Side-chain replacements in a minibinder against a DUF7417 domain-containing protein

The starting design is a helical minibinder of 89 residues that sits with its second and third helices against the target, a DUF7417 domain-containing protein. None of the binders described here has been made or assayed, so all structures and effects on binding are predictions.

Target sequence, possibly one domain of the full protein: MSRMGELVIDMISYESGELDSDDAMDLFATLIKSGMAWTLQGDYGRTARALIDRGLIDEDGDITPLVLEVDWL

Starting design: SVTKKDIEEKIEEVRKEAEDVDKNSKNPKQREIAKIILRRLKEKEQELKDIVNNKDLSGKEFQRNLAKLFNITRHWGKRRKLLLRQAAQ

A model of the two together, with the target as the first chain:
């Protein structure tokens, strides 16, 4: 499976509500790193911004150690 | 139905991996993350003991608390893997 194919599968799972929160975190880290978070439909941009504002992912798309302090997303 | 054993097994899985990273990783960021993980696992172990020892819980409340702790522990284990993978980059 190509990296783009894996990304598309994760996005489909996310949009259907079938992607768990940690896989969604990994998805959004990837989308932020690639810049795609800001060019896709608005839910992606809003969710990416919320994760950054909460400090769970930084502006560069790196997951922060704060995720070890949160018991739920 | 989630059991005490299910939670204990998940905690032990995460502990063994974190201890290996803390002892053997050449990456100081990975060792730092491992130390945080080991501290948080002690907290999860104490939470399990508190649930098991609480004589005032109904059977329904007991099962709800176990399921919640299992879900938190499973998610927490996945967060560990993500952070360690990212730190290895």
């Amino acid at each position: 499976m190509s990296r783009m194919g894996e990304l598309v599968i994760d996005m489909i799972s996310y949009e259907s509500g079938e992607l768990d929160s940690d896989d969604a975190m990994d998805l959004f880290a990837t989308l932020i790193k690639s810049g795609m978070a800001w060019t896709l439909q608005g839910d992606y941009g809003r969710t990416a911004r919320a994760l950054i504002d909460r400090g769970l992912i930084d502006e560069d798309g790196d997951i922060t150690p704060l995720v070890l302090e949160v018991d739920w997303l | 139905s989630v059991t005490k054993k299910d939670i204990e097994e998940k905690i032990e899985e995460v502990r063994k991996e974190a201890e290996d990273v803390d002892k053997n990783s050449k990456n100081p960021k990975q060792r730092e993350i491992a130390k945080i993980i080991l501290r948080r696992l002690k907290e999860k172990e104490q939470e399990l003991k508190d649930i098991v020892n609480n004589k005032d819980l109904s059977g329904k409340e007991f099962q709800r608390n176990l399921a919640k702790l299992f879900n938190i522990t499973r998610h927490w284990g996945k967060r560990r893997k993500l952070l360690l993978r990212q730190a290895a980059q």

In the model, binder residues I36, I37, W76 and L83 gather around target L68, while basic side chains meet the surrounding acidic surface. On helix 2, R39 forms a salt bridge with target E69, and R40 and K44 pair with target D71. On helix 3, K78 pairs with target D20 and R79 with target D22. Further along that helix, L82 lies against target D22, D26 and I63, and Q86 against target D62 and I63. Each variant is built on the running best, initially this design, and compared with it.

Variant 1. R79Y+Q86R is a poorer predicted binder and is set aside. In the starting design, R79 pairs with target D22, rests against V67 and hydrogen-bonds to the backbone of V70, while Q86 bonds to the backbone of target I63. The variant cannot be placed reliably on the target, so its contacts are unknown. Tyrosine cannot form the salt bridge, but either replacement could be responsible.

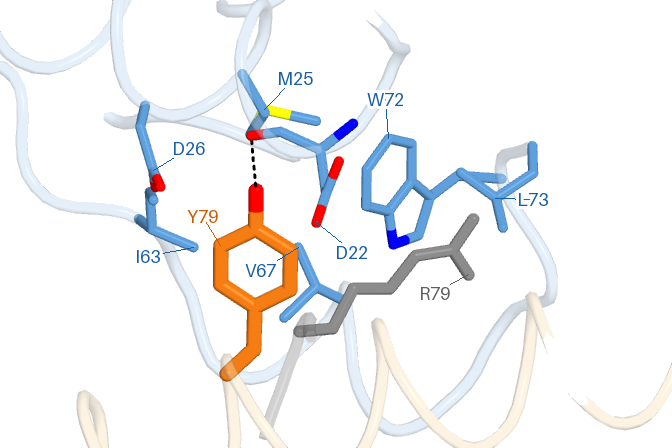
R79Y is shown with the old side chain in gray, the new one in orange and target residues, including D22, V67 and W72, in blue. Here and below, any dashes link polar atoms that lie close in one sampled model; only those that persist from model to model count as bonds in the text.

Variant 2. With R40M+I72Y, predicted affinity falls. Both original residues meet target D71, R40 through a salt bridge and I72 through packing, and R40 also hydrogen-bonds to the backbone of target L68. Methionine can make neither polar interaction, and tyrosine needs more room than isoleucine. The modelled complex is uncertain, however, and the two effects cannot be separated.

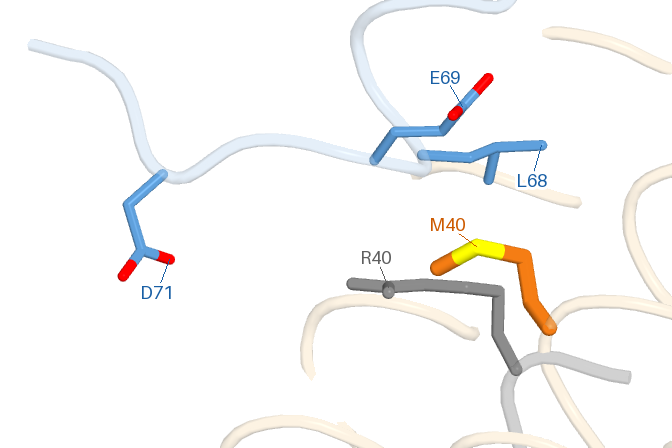
R40M is shown beside target L68, E69 and D71.

Variant 3. R40E+Q86E lowers predicted affinity sharply. One glutamate replaces the arginine paired with target D71, and the other replaces the glutamine lying against target D62. No dependable binding geometry emerges. Repulsion from these aspartates is a reasonable inference, although the share due to each replacement is unknown.

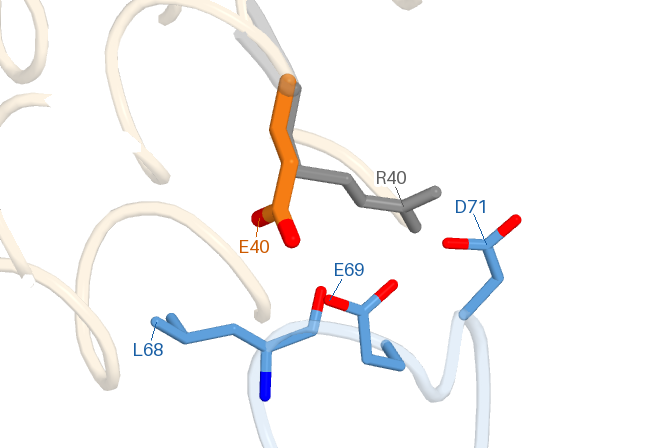
R40E is overlaid on the starting design's pose, near target L68, E69 and D71.

Variant 4. I33F gives a poorer predicted binder. I33, on helix 2, only grazes target L68, and with phenylalanine there the model finds no trustworthy arrangement of the two proteins. The ring may be awkward to accommodate at the edge of the interface, but the marginal original contact does little to explain the result.

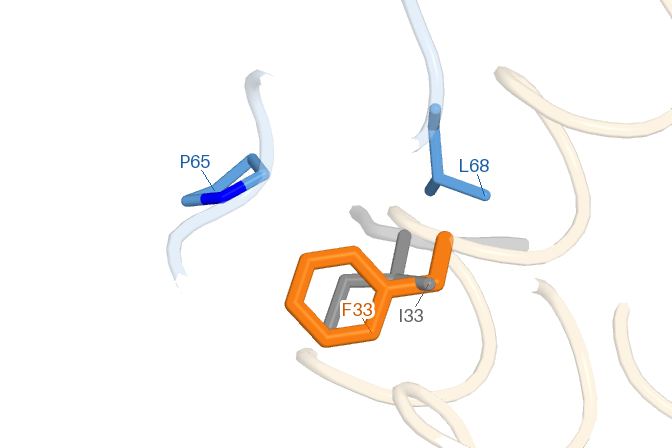
I33F is shown with target P65 and L68.

Variant 5. Predicted affinity falls with Q86N. Glutamine lies along target D62 and I63 and hydrogen-bonds to the I63 backbone. Asparagine keeps the amide but is one methylene shorter, so it may fail to reach that backbone. This remains an inference, because the variant's position on the target is unresolved.

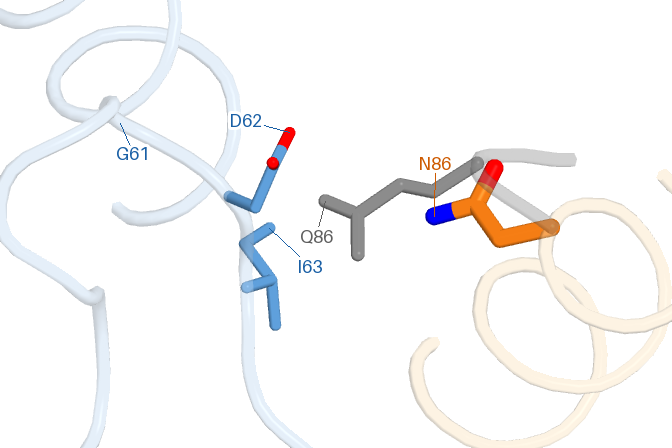
Q86N is shown beside target G61, D62 and I63.

Variant 6. Q86S is also a poorer predicted binder. Serine can form hydrogen bonds, but it has much less reach than glutamine and little surface to lay against target D62 and I63. Again there is no reliable model of the new contacts. Together with Q86N, the result suggests that polarity alone is insufficient here.

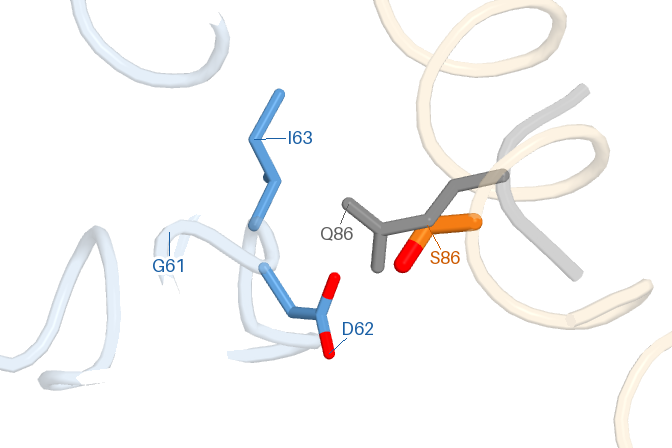
Q86S is superimposed on the starting design's pose, next to target G61, D62 and I63.

Variant 7. For I37E+K44Y, predicted affinity falls, and the starting design remains the running best. I37 contributes to the nonpolar cluster around target L68, and K44 pairs with target D71. The variant, which cannot be docked with confidence, puts a charge at the first position and removes one from the second. Either change could be costly, since a carboxylate is a poor partner for leucine and tyrosine cannot balance an aspartate's charge.

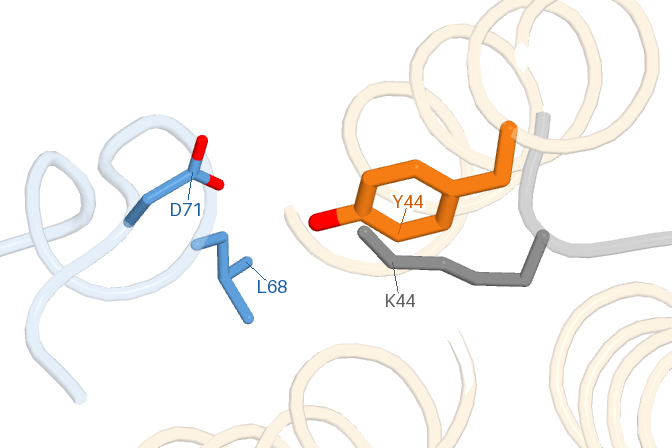
K44Y is shown with target L68 and D71.

Variant 8. W76L is a better predicted binder and becomes the running best. Tryptophan presses against target L68 and hydrogen-bonds to its backbone, whereas leucine only brushes that residue. New contacts appear elsewhere: binder K68 meets target W72, and R79 gains a hydrogen bond to the backbone of target D71. The smaller side chain may let the target's C-terminal tail settle more closely against helix 3, outweighing the lost bond.

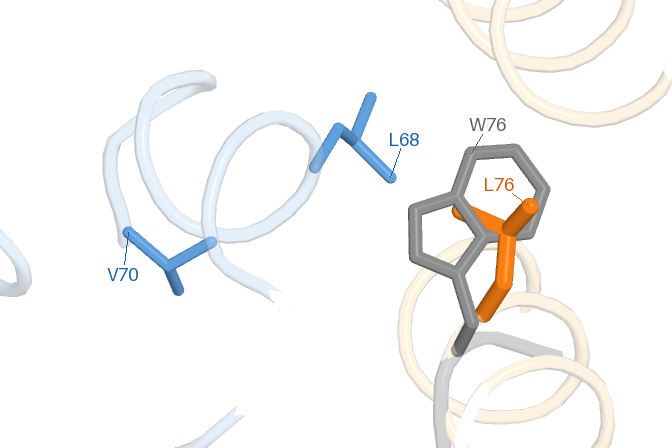
W76L is shown beside target L68 and V70.

Variant 9. R79E causes a large fall in predicted affinity. In the running best, R79 pairs with target D22, touches V67 and L73, and hydrogen-bonds to the backbones of V67, V70 and D71. The variant yields no credible complex. Glutamate cannot donate hydrogen bonds to backbone carbonyls and would be expected to repel target D22, which plausibly accounts for the size of the loss.

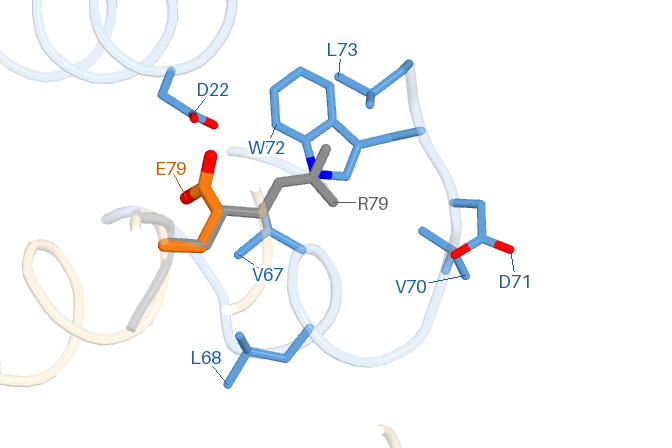
R79E is shown among target residues including D22, V67, V70 and D71.

Variant 10. I33L+I72R makes a poorer predicted binder. L33 picks up a contact with target P65, and R72 forms a salt bridge with target D71 but lacks the isoleucine's contact with target W72. Both interactions that arrived with W76L also disappear. Disturbance of the target's tail may cost more than the new salt bridge returns, though neither replacement is examined alone.

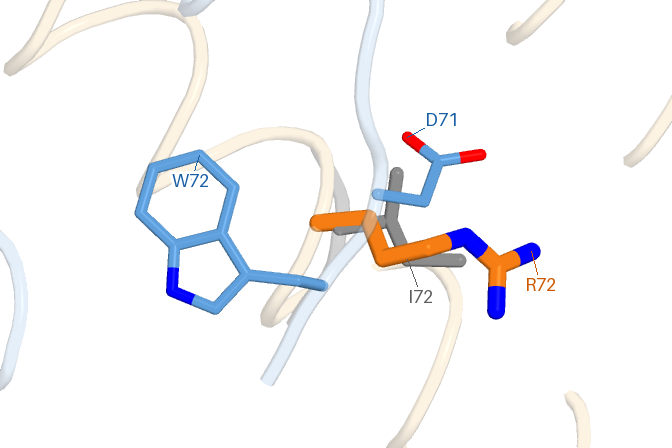
I72R is shown with target D71 and W72.

Variant 11. With R79L, predicted affinity falls. Leucine lies against target V67 and W72 but gives up the salt bridge to D22 and the hydrogen bonds to the target backbone. Binder H75 gains a contact with target L73, while binder K68 and I72 lose target W72 and K78 loses its salt bridge to target D23. Nonpolar contact appears unable to stand in for the arginine's polar network.

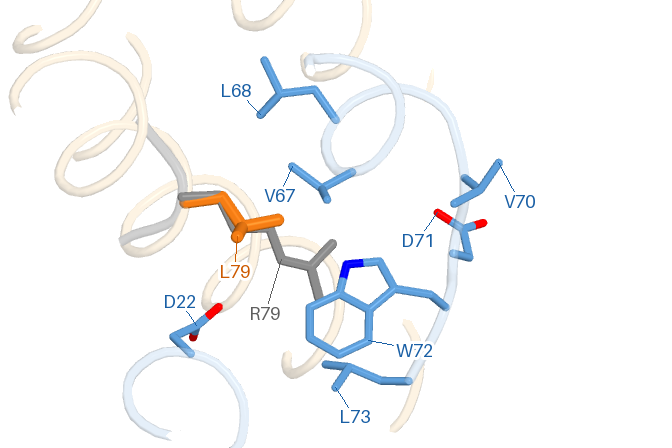
R79L is shown with nearby target residues, including D22, V67, W72 and L73.

Variant 12. R79D is a far poorer predicted binder. Aspartate has neither the reach nor the donor groups with which arginine engages the target backbone, and it carries the same charge as target D22. Its contacts cannot be assigned reliably, but the agreement with R79E suggests that an acid is particularly unsuitable here.

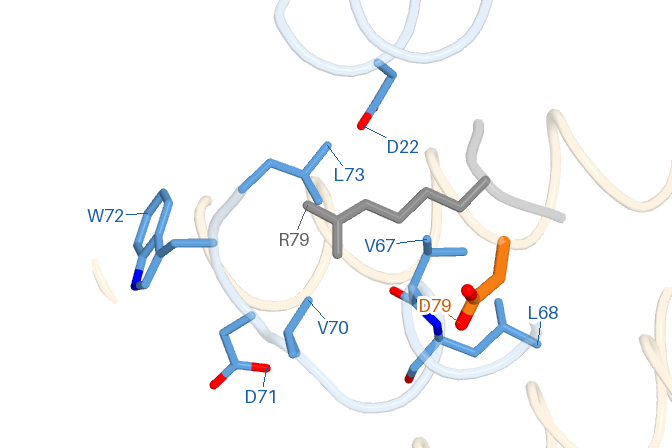
R79D is overlaid on the running best's pose, among target residues including D22, V70 and D71.

Variant 13. R80F raises predicted affinity greatly, and the running best now carries W76L+R80F. Both arginine and phenylalanine at this helix 3 position make only glancing contact with target L68, so the contacts do not explain the gain. The ring might stabilize the binder's own helices or make the surroundings of target L68 less polar, but both ideas are conjecture.

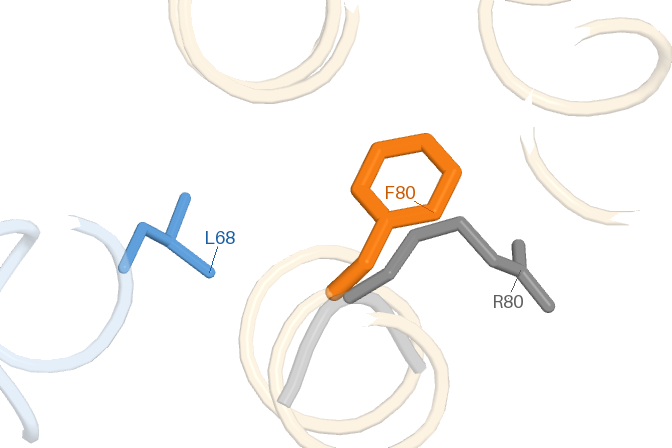
R80F is shown near target L68.

Variant 14. Q86Y yields a poorer predicted binder. Tyrosine keeps contact with target D62 and I63, extends to target A29 and K33, and hydrogen-bonds to target D26, but the bond to the I63 backbone is gone. Binder L83 shifts from target V67 toward T64 and P65, and I37 loses target L68. The broader local contact may come at the price of the backbone bond and the fit elsewhere.

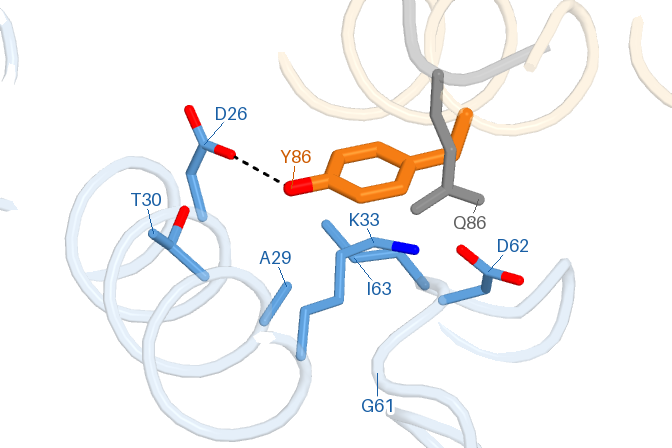
Q86Y is shown with target residues including D26, A29, K33, D62 and I63.

Variant 15. Predicted affinity falls steeply with R79H. Histidine hydrogen-bonds to target D22 and touches V67 and W72, but it makes neither the salt bridge nor the backbone bonds. Target L73 now meets binder K68, I72 and H75, while I72 loses target W72 and L82 loses target D22 and D26. A shorter, mostly neutral side chain seems unable to tie target D22 to the tail as arginine does.

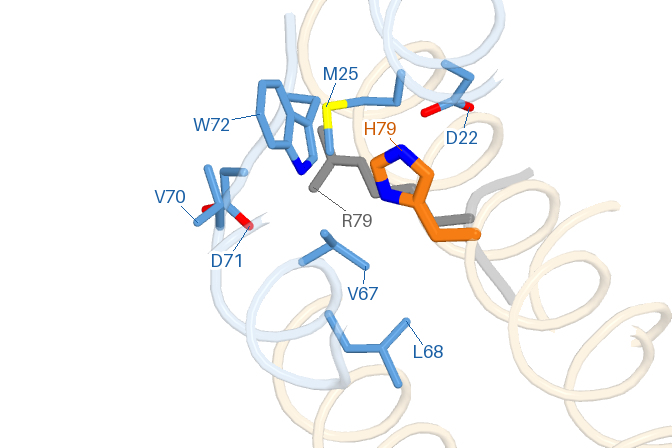
R79H is shown among target residues including D22, M25, V67 and W72.

Variant 16. R40Y is a much poorer predicted binder. Tyrosine stays against target E69 and hydrogen-bonds to it, but forfeits the arginine's salt bridge with target D71 and its bond to the L68 backbone. In addition, R39 no longer pairs with target E69, and binder I72 loses target D71 and W72. These wider losses suggest that R40 helps hold this stretch of the target in position.

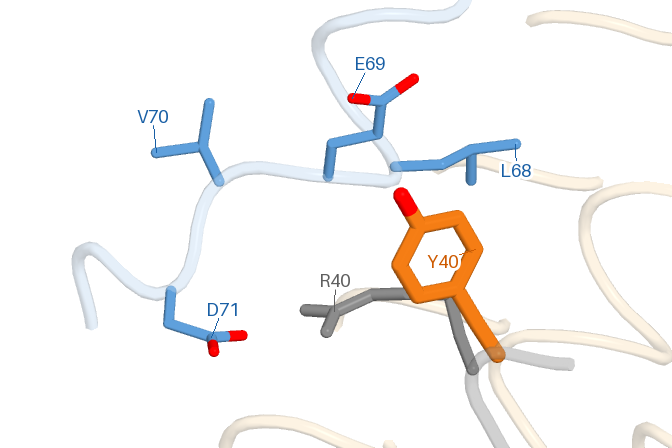
R40Y is shown beside target L68, E69, V70 and D71.

Variant 17. With L76F+K78R, predicted affinity falls. L76, which rests against target L68 in the current running best, gives way to a ring that lies against target D71. R78 retains the lysine's salt bridges to target D20 and D23 and adds one to D22. A penalty for bulk at position 76 would agree with the W76L result, but the paired replacements leave the cause open.

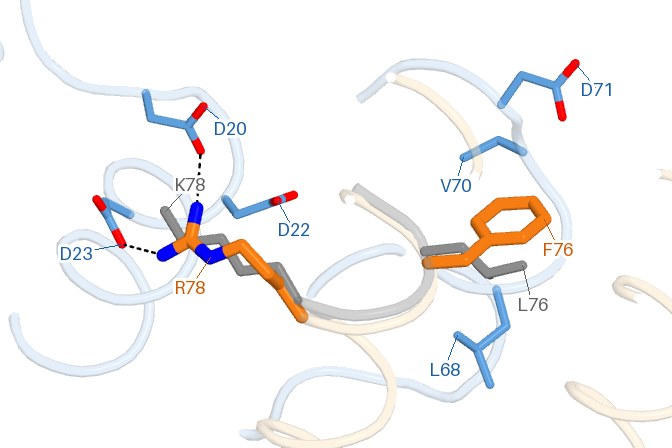
L76F+K78R is shown with target D20, D22, D23, L68, V70 and D71.

Variant 18. Predicted affinity rises with I37V+L82I, and both replacements join the running best. V37 preserves the contact with target L68, while I82 keeps target D22 and D26 and also reaches M25. Elsewhere, R40 gains packing against target L68 and R79 against target D22. These small changes in nonpolar shape may allow a closer fit, although the gain cannot be assigned to either one.

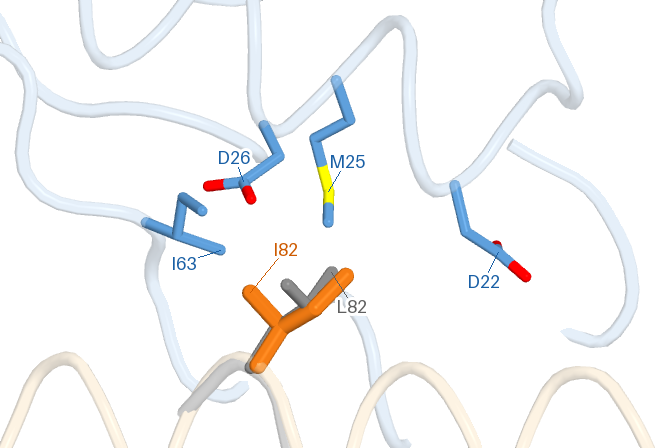
L82I is shown beside target D22, M25, D26 and I63.

Variant 19. K44H leaves predicted affinity essentially unchanged, and the running best keeps its lysine. Histidine makes no lasting contact with the target, so the salt bridge to target D71 is lost, as is one between binder R74 and target D20. Both appear dispensable, perhaps because R40 and K78 already pair with the same aspartates.

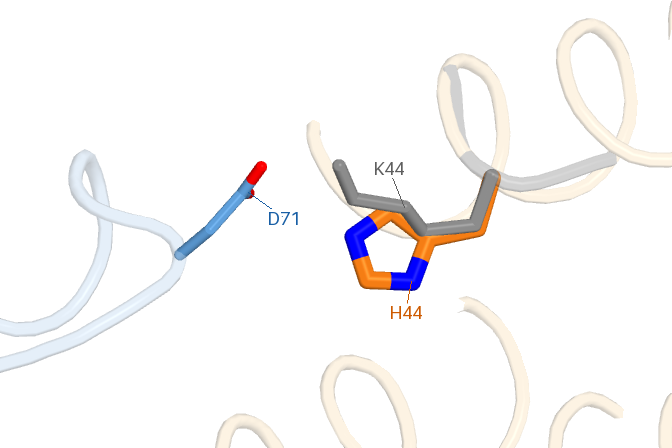
K44H is shown near target D71.

The best design overall carries I37V+W76L+R80F+L82I. It is a far better predicted binder than the starting design, and its interface is modelled with confidence.

Final design: SVTKKDIEEKIEEVRKEAEDVDKNSKNPKQREIAKIVLRRLKEKEQELKDIVNNKDLSGKEFQRNLAKLFNITRHLGKRFKILLRQAAQ

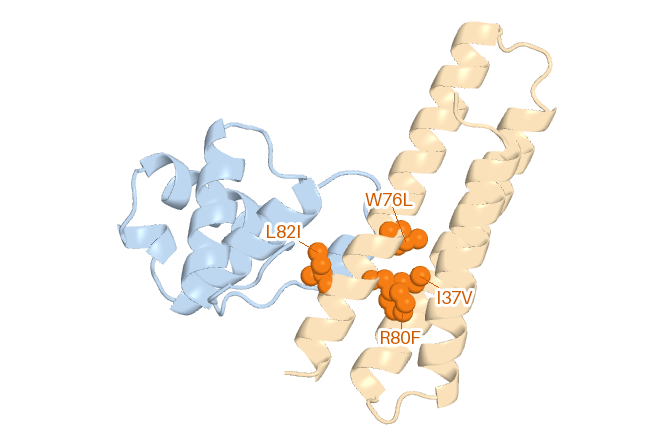
The whole final complex is shown with the target in pale blue, the binder in pale orange and the side chains that differ from the start as orange spheres.

Against this target, the predictions favor arginine at binder positions 40 and 79, where one long side chain can pair with an aspartate (target D71 and D22, respectively) and also hydrogen-bond to the target backbone. Binder R39, K44, R74, K78 and R85 supply further salt bridges to the acidic surface, though those of K44 and R74 seem to matter little. At position 86, glutamine bonds to the backbone of target I63 and is preferred over both shorter polar residues and tyrosine.

For packing, the predictions favor aliphatic side chains: I36, V37, L76 and L83 around target L68, I72 against target D71 and W72, and I82 against target D22, M25 and D26. Phenylalanine is strongly preferred to arginine at position 80, for reasons the contacts do not reveal. The models argue against replacing either key arginine, placing acids opposite the target's aspartates, or using a large ring at position 33 or 76. They also disfavor extra contacts gained at the expense of the backbone hydrogen bonds made by R40, R79 and Q86.